# Reading a nanobody's interface with FlbT, mutation by mutation

The nanobody in this study covered a largely helical surface of the bacterial flagellar protein FlbT, where a tryptophan and several aliphatic side chains lay among polar and charged groups. All structures and binding effects described here came from computation, and none was measured.

Target sequence: MALKIVLKPYERMIIGGAVVKNGSGKTEFFIENKPTLLREKDILSEKDADTLARKIYFTIQLMYIDPENLVNHHNTYWKLVQMIIEAAPSSLAIIDQISEALLGSRYYLALKVTRKLIEYEQEIIDRV

Starting nanobody: EVQLLESGGGLVQPGGSLRLSCAASGFTFSDYFMSWVRQAPGKGPEWVSGIITRVGTAYYADSVKGRFTISRDNSKNTLYLQMNSLRAEDTAVYYCARGVKVGNQPLFDYRGQGTLVTVSS

Predicted complex (target, then binder):
């Protein structure tokens, strides 16, 4: 039942909408339920959000960690979605899955599916 | 200034149909997700349907799937809701909203004044 978390020095995680950054030493603790969380490898920084799909990922992260501005983040998401569909209409199926997850407030699922969009975007870029 | 003006509400018998319209102005309509939200007397707001305006992909609450159709005309900056097979429980004020839902709650930055739909025999 309990989830053991080990954080390296300065490692970040997101849990319950809070962005947590570890201090200078290794930290171990247990989470006694099964919450949605993002580990450092799942966190995209703003400077690394340099493609449309990555900007979508970053925007969904903001919905999770910055709910005070949730309506603005949704507006940004829908603008980005319209841009990526215009550039790559074949992405519509993946976008629909992401959008359904967001409409249900399932942010972790939305981020998980958005990784597929990022992979698909990279496949398009790698072609000729 | 953002303005959303609903029309097309009225009194209709169960099983009947109505078509709602929403004229939008003051923003780039095709940049936004647009929704219909309804509120029955004494109840909280309920998200009904939404649409990606540029491409036309539509989403529906389970309570209205198969009976309601959302659409838009981007050249007229107008949102539509075709309501068929109406039931007494569809009685509500229907609002056009620039927004979406989050979980069970509507989330929007602008909405109109609403148009009343009454379904009664």
């Amino acid at each position: 039942m309990a989830l053991k978390i080990v954080l390296k020095p300065y490692e970040r995680m997101i849990i319950g909408g809070a962005v947590v950054k570890n201090g200078s030493g290794k930290t171990e603790f247990f989470i006694e339920n099964k919450p949605t969380l993002l580990r450092e490898k799942d966190i995209l920084s703003e400077k690394d959000a340099d493609t449309l799909a990555r900007k979508i990922y970053f925007t969904i992260q903001l919905m999770y960690i910055d709910p005070e501005n949730l309506v603005n983040h949704h507006n940004t998401y829908w603008k980005l979605v319209q841009m990526i569909i215009e550039a790559a209409p074949s992405s519509l199926a993946i976008i629909d899955q992401i959008s359904e997850a967001l409409l249900g407030s399932r942010y972790y699922l939305a981020l998980k599916v958005t990784r597929k969009l990022i992979e698909y975007e990279q496949e398009i870029i790698d072609r000729v | 200034e953002v303005q959303l003006l609903e029309s097309g509400g009225g009194l209709v018998q169960p099983g009947g149909s109505l078509r709602l319209s929403c004229a939008a102005s003051g923003f780039t309509f095709s940049d936004y997700f647009m929704s219909w939200v309804r509120q029955a007397p004494g109840k909280g707001p309920e998200w009904v349907s939404g649409i990606i305006t540029r491409v036309g992909t539509a989403y529906y609450a389970d309570s209205v799937k198969g009976r309601f159709t959302i659409s838009r005309d981007n050249s007229k900056n107008t949102l539509y809701l075709q309501m068929n097979s109406l039931r007494a429980e569809d009685t509500a004020v229907y609002y056009c909203a620039r927004g979406v839902k989050v979980g069970n709650q509507p989330l929007f930055d602008y909405r109109g004044q609403g148009t009343l739909v009454t379904v009664s025999s």

Residues are numbered sequentially along each chain, without an antibody numbering scheme. Of the nanobody's three binding loops, CDR1 initially met target Asn75, Lys79, Trp78 and Gln82. CDR2 reached from target Trp78 to Leu103, while CDR3 covered target Leu70, Val71, His74 and Leu103. Every mutation was made in the nanobody, and each variant was built on and compared with the current lead, the best design up to that point.

## 1. p.Phe33Tyr

The p.Phe33Tyr variant scored far below the starting design. Phe33 in CDR1 had rested against target Trp78, but with tyrosine there, the complex could not be modelled reliably. Tyrosine adds only a hydroxyl, so the site may have lacked either room or a hydrogen-bond partner for that group.

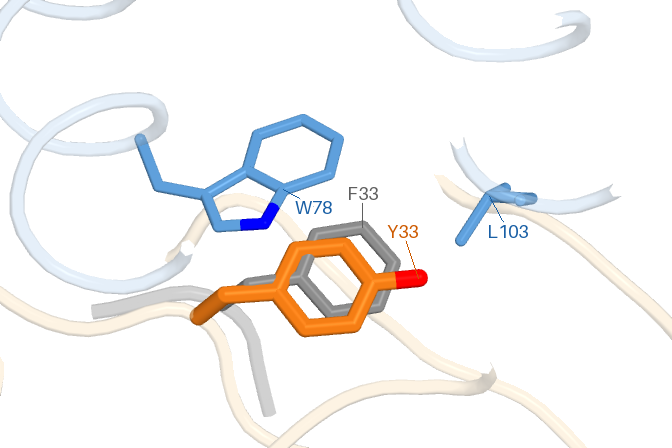
The p.Phe33Tyr site, with the old side chain in gray, the new one in orange, and target Trp78 and Leu103 in blue. Only one of the repeated predictions is pictured each time, with dashes for its possible hydrogen bonds; the description keeps to bonds found in a majority of the models.

## 2. p.Val102Leu

With p.Val102Leu in CDR3, the design scored about level with the current lead and was not kept. Leucine touched target Leu70 and His74 as valine had, so the extra carbon found no new partner. Elsewhere, framework Trp47 gained contact with target Leu103, while binder Ser30 lost its backbone hydrogen bond to target Gln82.

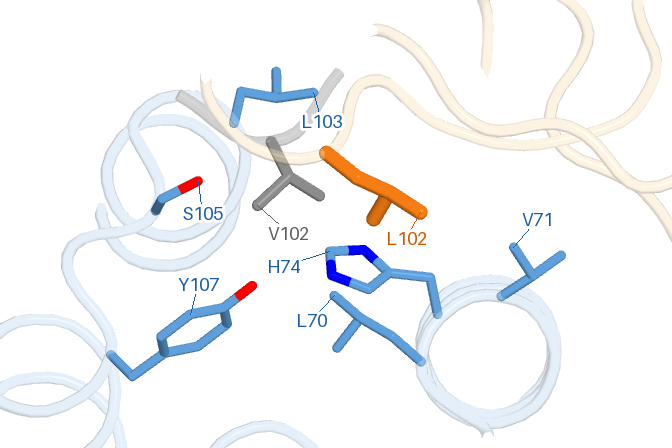
The p.Val102Leu site among target Leu70, Val71, His74 and Leu103.

## 3. p.Phe33Val/p.Val102His

The pair p.Phe33Val/p.Val102His scored far below the current lead. Binder Phe33 had met target Trp78, and binder Val102 target Leu70 and His74; the variant gave no dependable model of what replaced those contacts. Removing an aromatic ring from CDR1 or putting a polar ring into CDR3 could each have been costly, and their effects could not be separated.

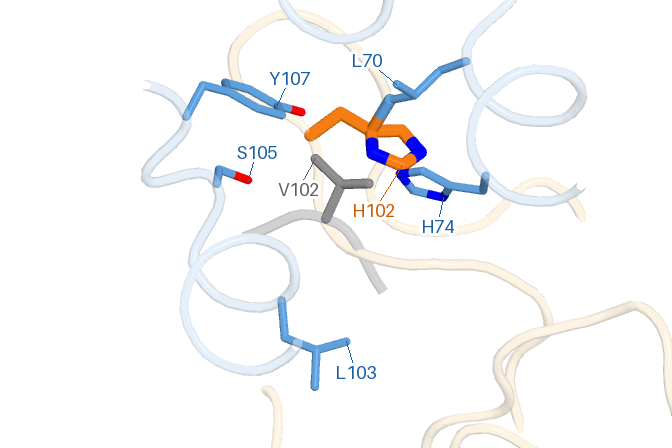
The p.Val102His site with target Leu70, His74, Leu103, Ser105 and Tyr107.

## 4. p.Phe33Leu

On its own, p.Phe33Leu scored below the current lead. Leucine still touched target Trp78, but in CDR3, Lys101 lost contact with target Leu103 and Val102 with target Leu70. Hydrophobic character alone was apparently insufficient: a flat ring may have matched the tryptophan better and helped seat the neighboring loop.

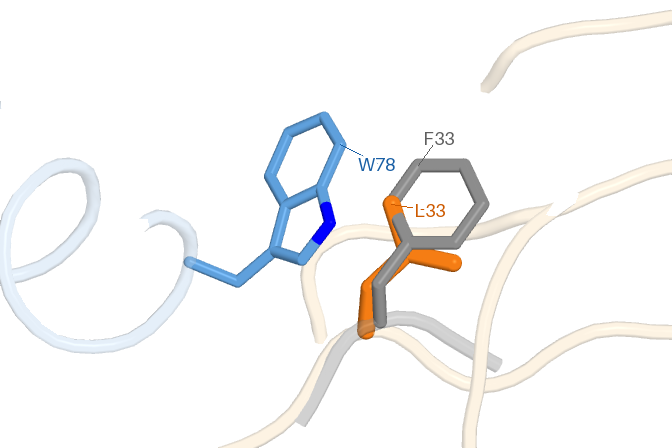
The p.Phe33Leu site beside target Trp78.

## 5. p.Tyr59Ala

The CDR2 mutation p.Tyr59Ala scored far below the current lead. Tyrosine had hydrogen-bonded to target Asp96 and lain against target Glu100 and Leu103. The alanine variant's placement was uncertain, but a methyl group offers neither the reach nor the hydroxyl of tyrosine, a plausible reason for the drop.

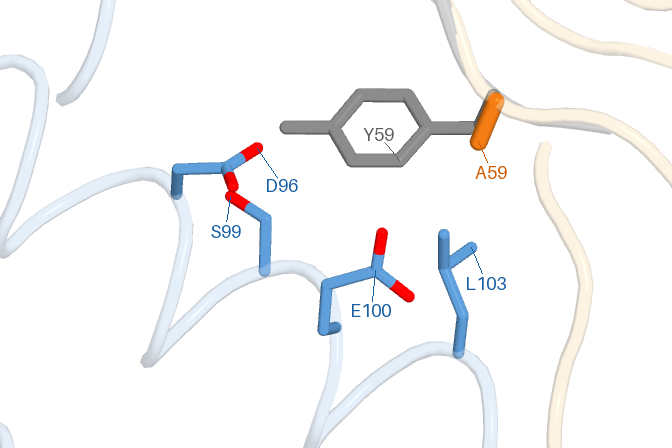
The p.Tyr59Ala variant overlaid on the earlier design's pose, with target Asp96, Ser99, Glu100 and Leu103.

## 6. p.Asp31Glu/p.Tyr32Val

Together, p.Asp31Glu/p.Tyr32Val in CDR1 scored below the current lead. Binder Asp31 had touched target Lys79 and made a backbone hydrogen bond to target Gln82, which the glutamate only grazed. Binder Tyr32 had contacted target Asn75 and hydrogen-bonded to target Lys79, whereas valine found no lasting partner. The bond from binder Ser30 to target Gln82 also disappeared. CDR1 seemed to have loosened, though neither mutation could be blamed alone.

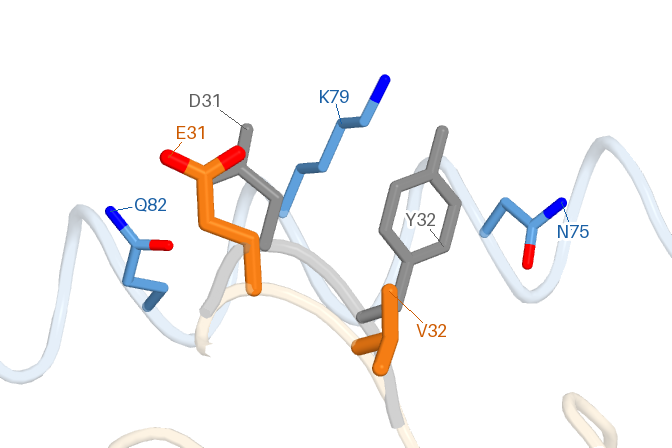
The p.Asp31Glu/p.Tyr32Val sites with target Asn75, Lys79 and Gln82.

## 7. p.Gly103Gln

The p.Gly103Gln variant scored on a par with the current lead, which stayed in place. This CDR3 glycine had made backbone hydrogen bonds to target Leu103 and Ser105. Glutamine kept only the latter, while also leaning against that serine. Binder Trp47 and Tyr59 gained contacts as binder Ser30, Tyr32 and Lys101 each gave something up, suggesting a roughly even exchange.

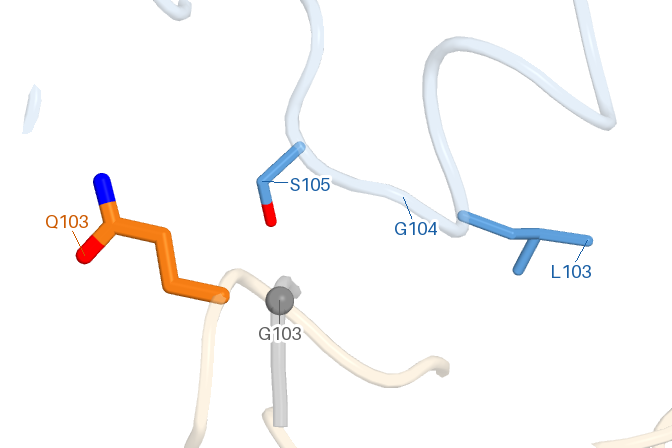
The p.Gly103Gln site near target Leu103, Gly104 and Ser105.

## 8. p.Phe33Met

Introducing p.Phe33Met gave a design that scored far below the current lead. The ring that had met target Trp78 became a flexible chain, and no trustworthy binding arrangement emerged. Alongside the tyrosine and leucine results, this suggested a preference for a side chain both rigidly aromatic and nonpolar.

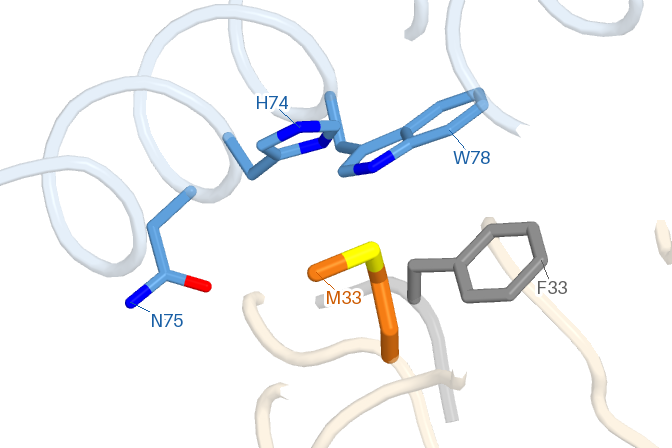
The p.Phe33Met site with target His74, Asn75 and Trp78.

## 9. p.Thr57Glu/p.Val100Ile

The combination p.Thr57Glu/p.Val100Ile scored far below the current lead. Thr57 in CDR2 had skimmed target Leu92 and Asp96, while Val100 in CDR3 had nestled against target His74 and Leu103. The new contacts could not be assigned with confidence. Glutamate might have been repelled by the aspartate, or isoleucine might have crowded its site, but neither was tested alone.

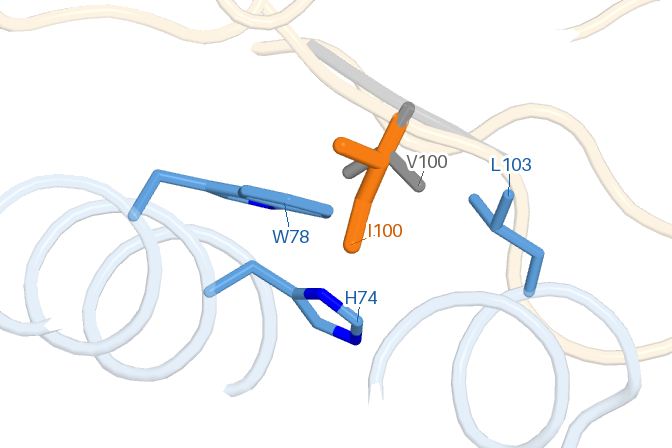
The p.Val100Ile site, with the variant overlaid on the earlier design's pose, beside target His74, Trp78 and Leu103.

## 10. p.Thr57Val

The p.Thr57Val variant scored above the current lead and replaced it. Where threonine had only brushed target Leu92 and Asp96, valine settled against the leucine. The two side chains have similar shapes, with a methyl in valine replacing threonine's hydroxyl. The gain therefore probably came from presenting a nonpolar surface to a nonpolar neighbor.

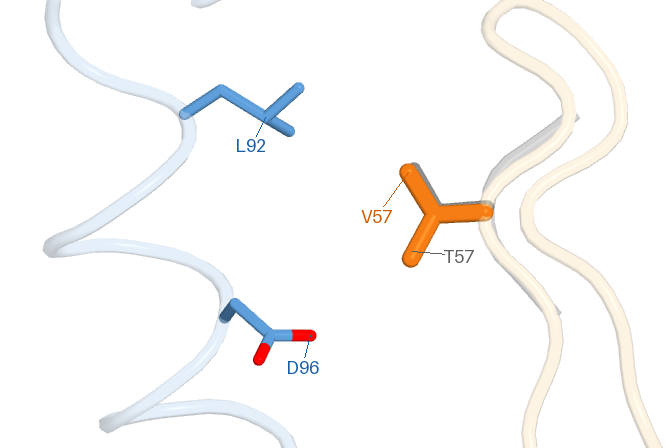
The p.Thr57Val site with target Leu92 and Asp96.

## 11. p.Ile52Leu/p.Phe108Tyr

With p.Ile52Leu/p.Phe108Tyr added, the design scored above the current lead, and both mutations were carried forward. Leu52 in CDR2 kept isoleucine's contacts with target Trp78 and Gln82, and Tyr108 in CDR3 remained as marginal to target Val71 as phenylalanine had been.

Nearby, binder Thr53 gained a backbone hydrogen bond to target Gln82, and binder Asp31 formed a salt bridge with target Lys79, although binder Tyr32 no longer lay against that lysine. A small adjustment of the loops may have helped, but neither mutation could take individual credit.

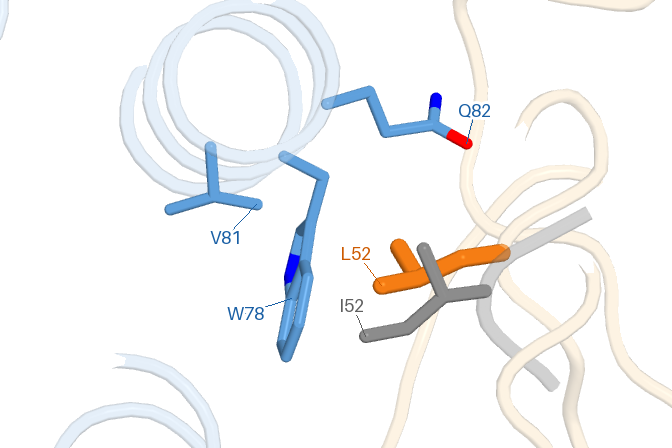
The p.Ile52Leu site with target Trp78, Val81 and Gln82.

## 12. p.Lys101Val

In CDR3, p.Lys101Val scored above the current lead and was adopted. Lysine had touched target Leu103 and hydrogen-bonded to its backbone, yet valine made no persistent target contact. Instead, binder Tyr32, Trp47 and Val55 gained contacts with target Lys79, Leu103 and Glu86, respectively, while losses included binder Asp31's salt bridge. The contacts did not clearly explain the gain; the branched valine may have favored a useful loop shape.

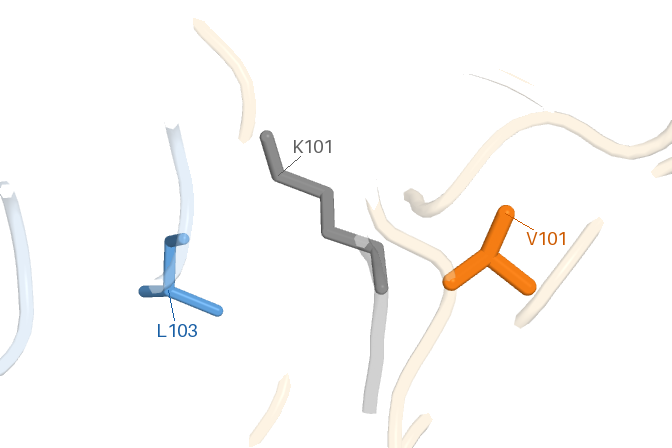
The p.Lys101Val site near target Leu103.

## 13. p.Arg54Ser

The p.Arg54Ser variant scored below the current lead. This CDR2 arginine had formed a salt bridge with target Glu86 and a backbone hydrogen bond to target Gln82, and serine sustained neither. Binder Thr53 and Val55 also lost their backbone bonds to that glutamine. The charge pair may thus have held a whole stretch of backbone in position.

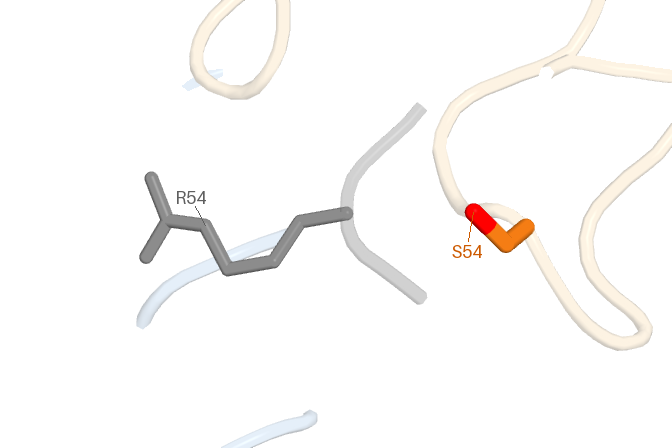
The p.Arg54Ser site, with the old binder overlaid on the new pose and no target residue near enough to be drawn.

## 14. p.Asp31Thr

Carrying p.Asp31Thr, the design scored much the same as the current lead and was set aside. By then, the CDR1 aspartate made only glancing contact with target Lys79 and Gln82. Threonine gained a backbone hydrogen bond to the glutamine as binder Ser30 lost its own, so one bond appeared to substitute for the other.

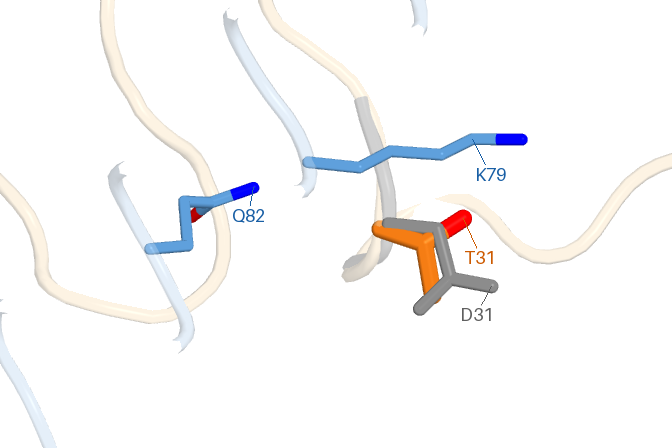
The p.Asp31Thr site with target Lys79 and Gln82.

## 15. p.Tyr32Phe

The p.Tyr32Phe mutation scored about even with the current lead and was not retained. Tyrosine had leaned on target Lys79, whereas phenylalanine leaned on target Asn75. In this background the hydroxyl seemed dispensable, perhaps because the CDR1 ring still found a partner on the same helix.

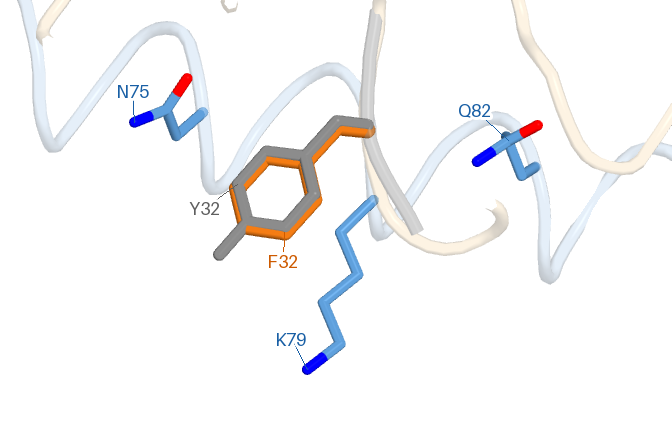
The p.Tyr32Phe site with target Asn75, Lys79 and Gln82.

## 16. p.Leu107Ser

The p.Leu107Ser variant scored roughly level with the current lead, leaving it unchanged. This CDR3 leucine had covered target Leu70 and His74, while serine scarcely reached target Val71. Binder Val100 and Val102 also lost contacts, but binder Phe33, Tyr59 and Val101 picked up target Leu103, Trp78 and Leu70, respectively. That redistribution may have compensated for the missing hydrophobic side chain.

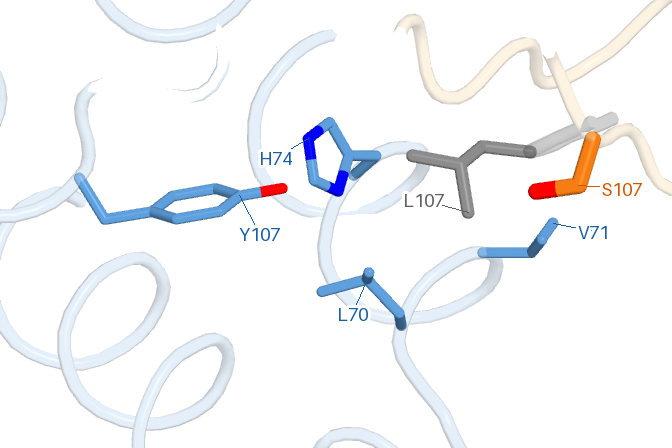
The p.Leu107Ser site with target Leu70, Val71, His74 and Tyr107.

## 17. p.Tyr32Leu/p.Tyr59Gly

The double mutation p.Tyr32Leu/p.Tyr59Gly scored below the current lead. Leu32 in CDR1 exchanged contact with target Lys79 for a backbone hydrogen bond to target Gln82. Tyr59 in CDR2 had hydrogen-bonded to target Asp96 and Ser99 and touched target Leu103, all of which glycine gave up. Binder Ser30, Trp47 and Val102 lost contacts too. The earlier alanine result made position 59 the likelier cause, although this pair did not isolate it.

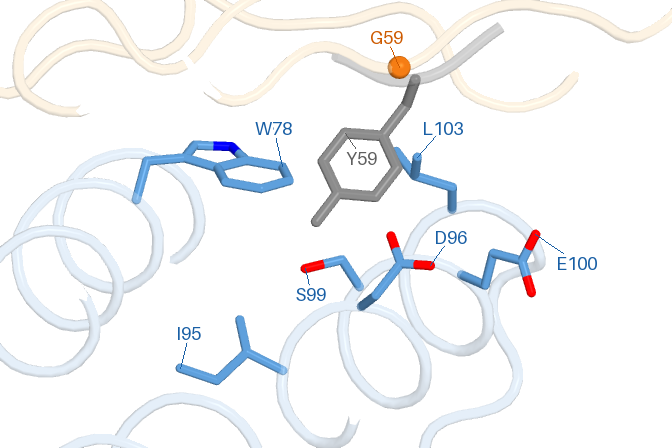
The p.Tyr59Gly site with target Trp78, Asp96, Ser99, Glu100 and Leu103.

## The final design and what FlbT favored

The best design overall was variant 12, carrying p.Ile52Leu/p.Thr57Val/p.Lys101Val/p.Phe108Tyr. It scored far above the starting nanobody, and its interface was predicted with confidence.

Final nanobody: EVQLLESGGGLVQPGGSLRLSCAASGFTFSDYFMSWVRQAPGKGPEWVSGILTRVGVAYYADSVKGRFTISRDNSKNTLYLQMNSLRAEDTAVYYCARGVVVGNQPLYDYRGQGTLVTVSS

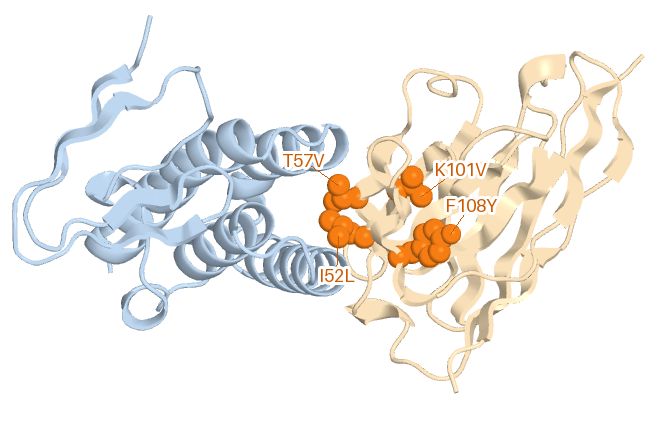
The whole final complex, with the target in pale blue, the binder in pale orange and side chains that differ from the start as orange spheres.

The predictions favored a nonpolar center, with binder Phe33, Leu52 and Val100 around target Trp78, and binder Trp47 and Val102 against target Leu103. Phenylalanine was preferred at binder position 33 over every replacement tried. At binder position 57, a small hydrophobic valine suited target Leu92.

Around that center, the models favored polar partners: tyrosine at binder position 59 for target Asp96 and Ser99, arginine at binder position 54 for target Glu86, and a CDR2 backbone positioned to hydrogen-bond with target Gln82. Binder Val101 was preferred to lysine despite lacking a stable contact, while binder Leu52 and Tyr108 were supported only as a pair.

The single substitutions tried at binder positions 31, 32, 102, 103 and 107 made little predicted difference. The predictions argued against replacing binder Phe33, shortening binder Arg54 or Tyr59, and introducing either p.Asp31Glu/p.Tyr32Val or p.Thr57Glu/p.Val100Ile.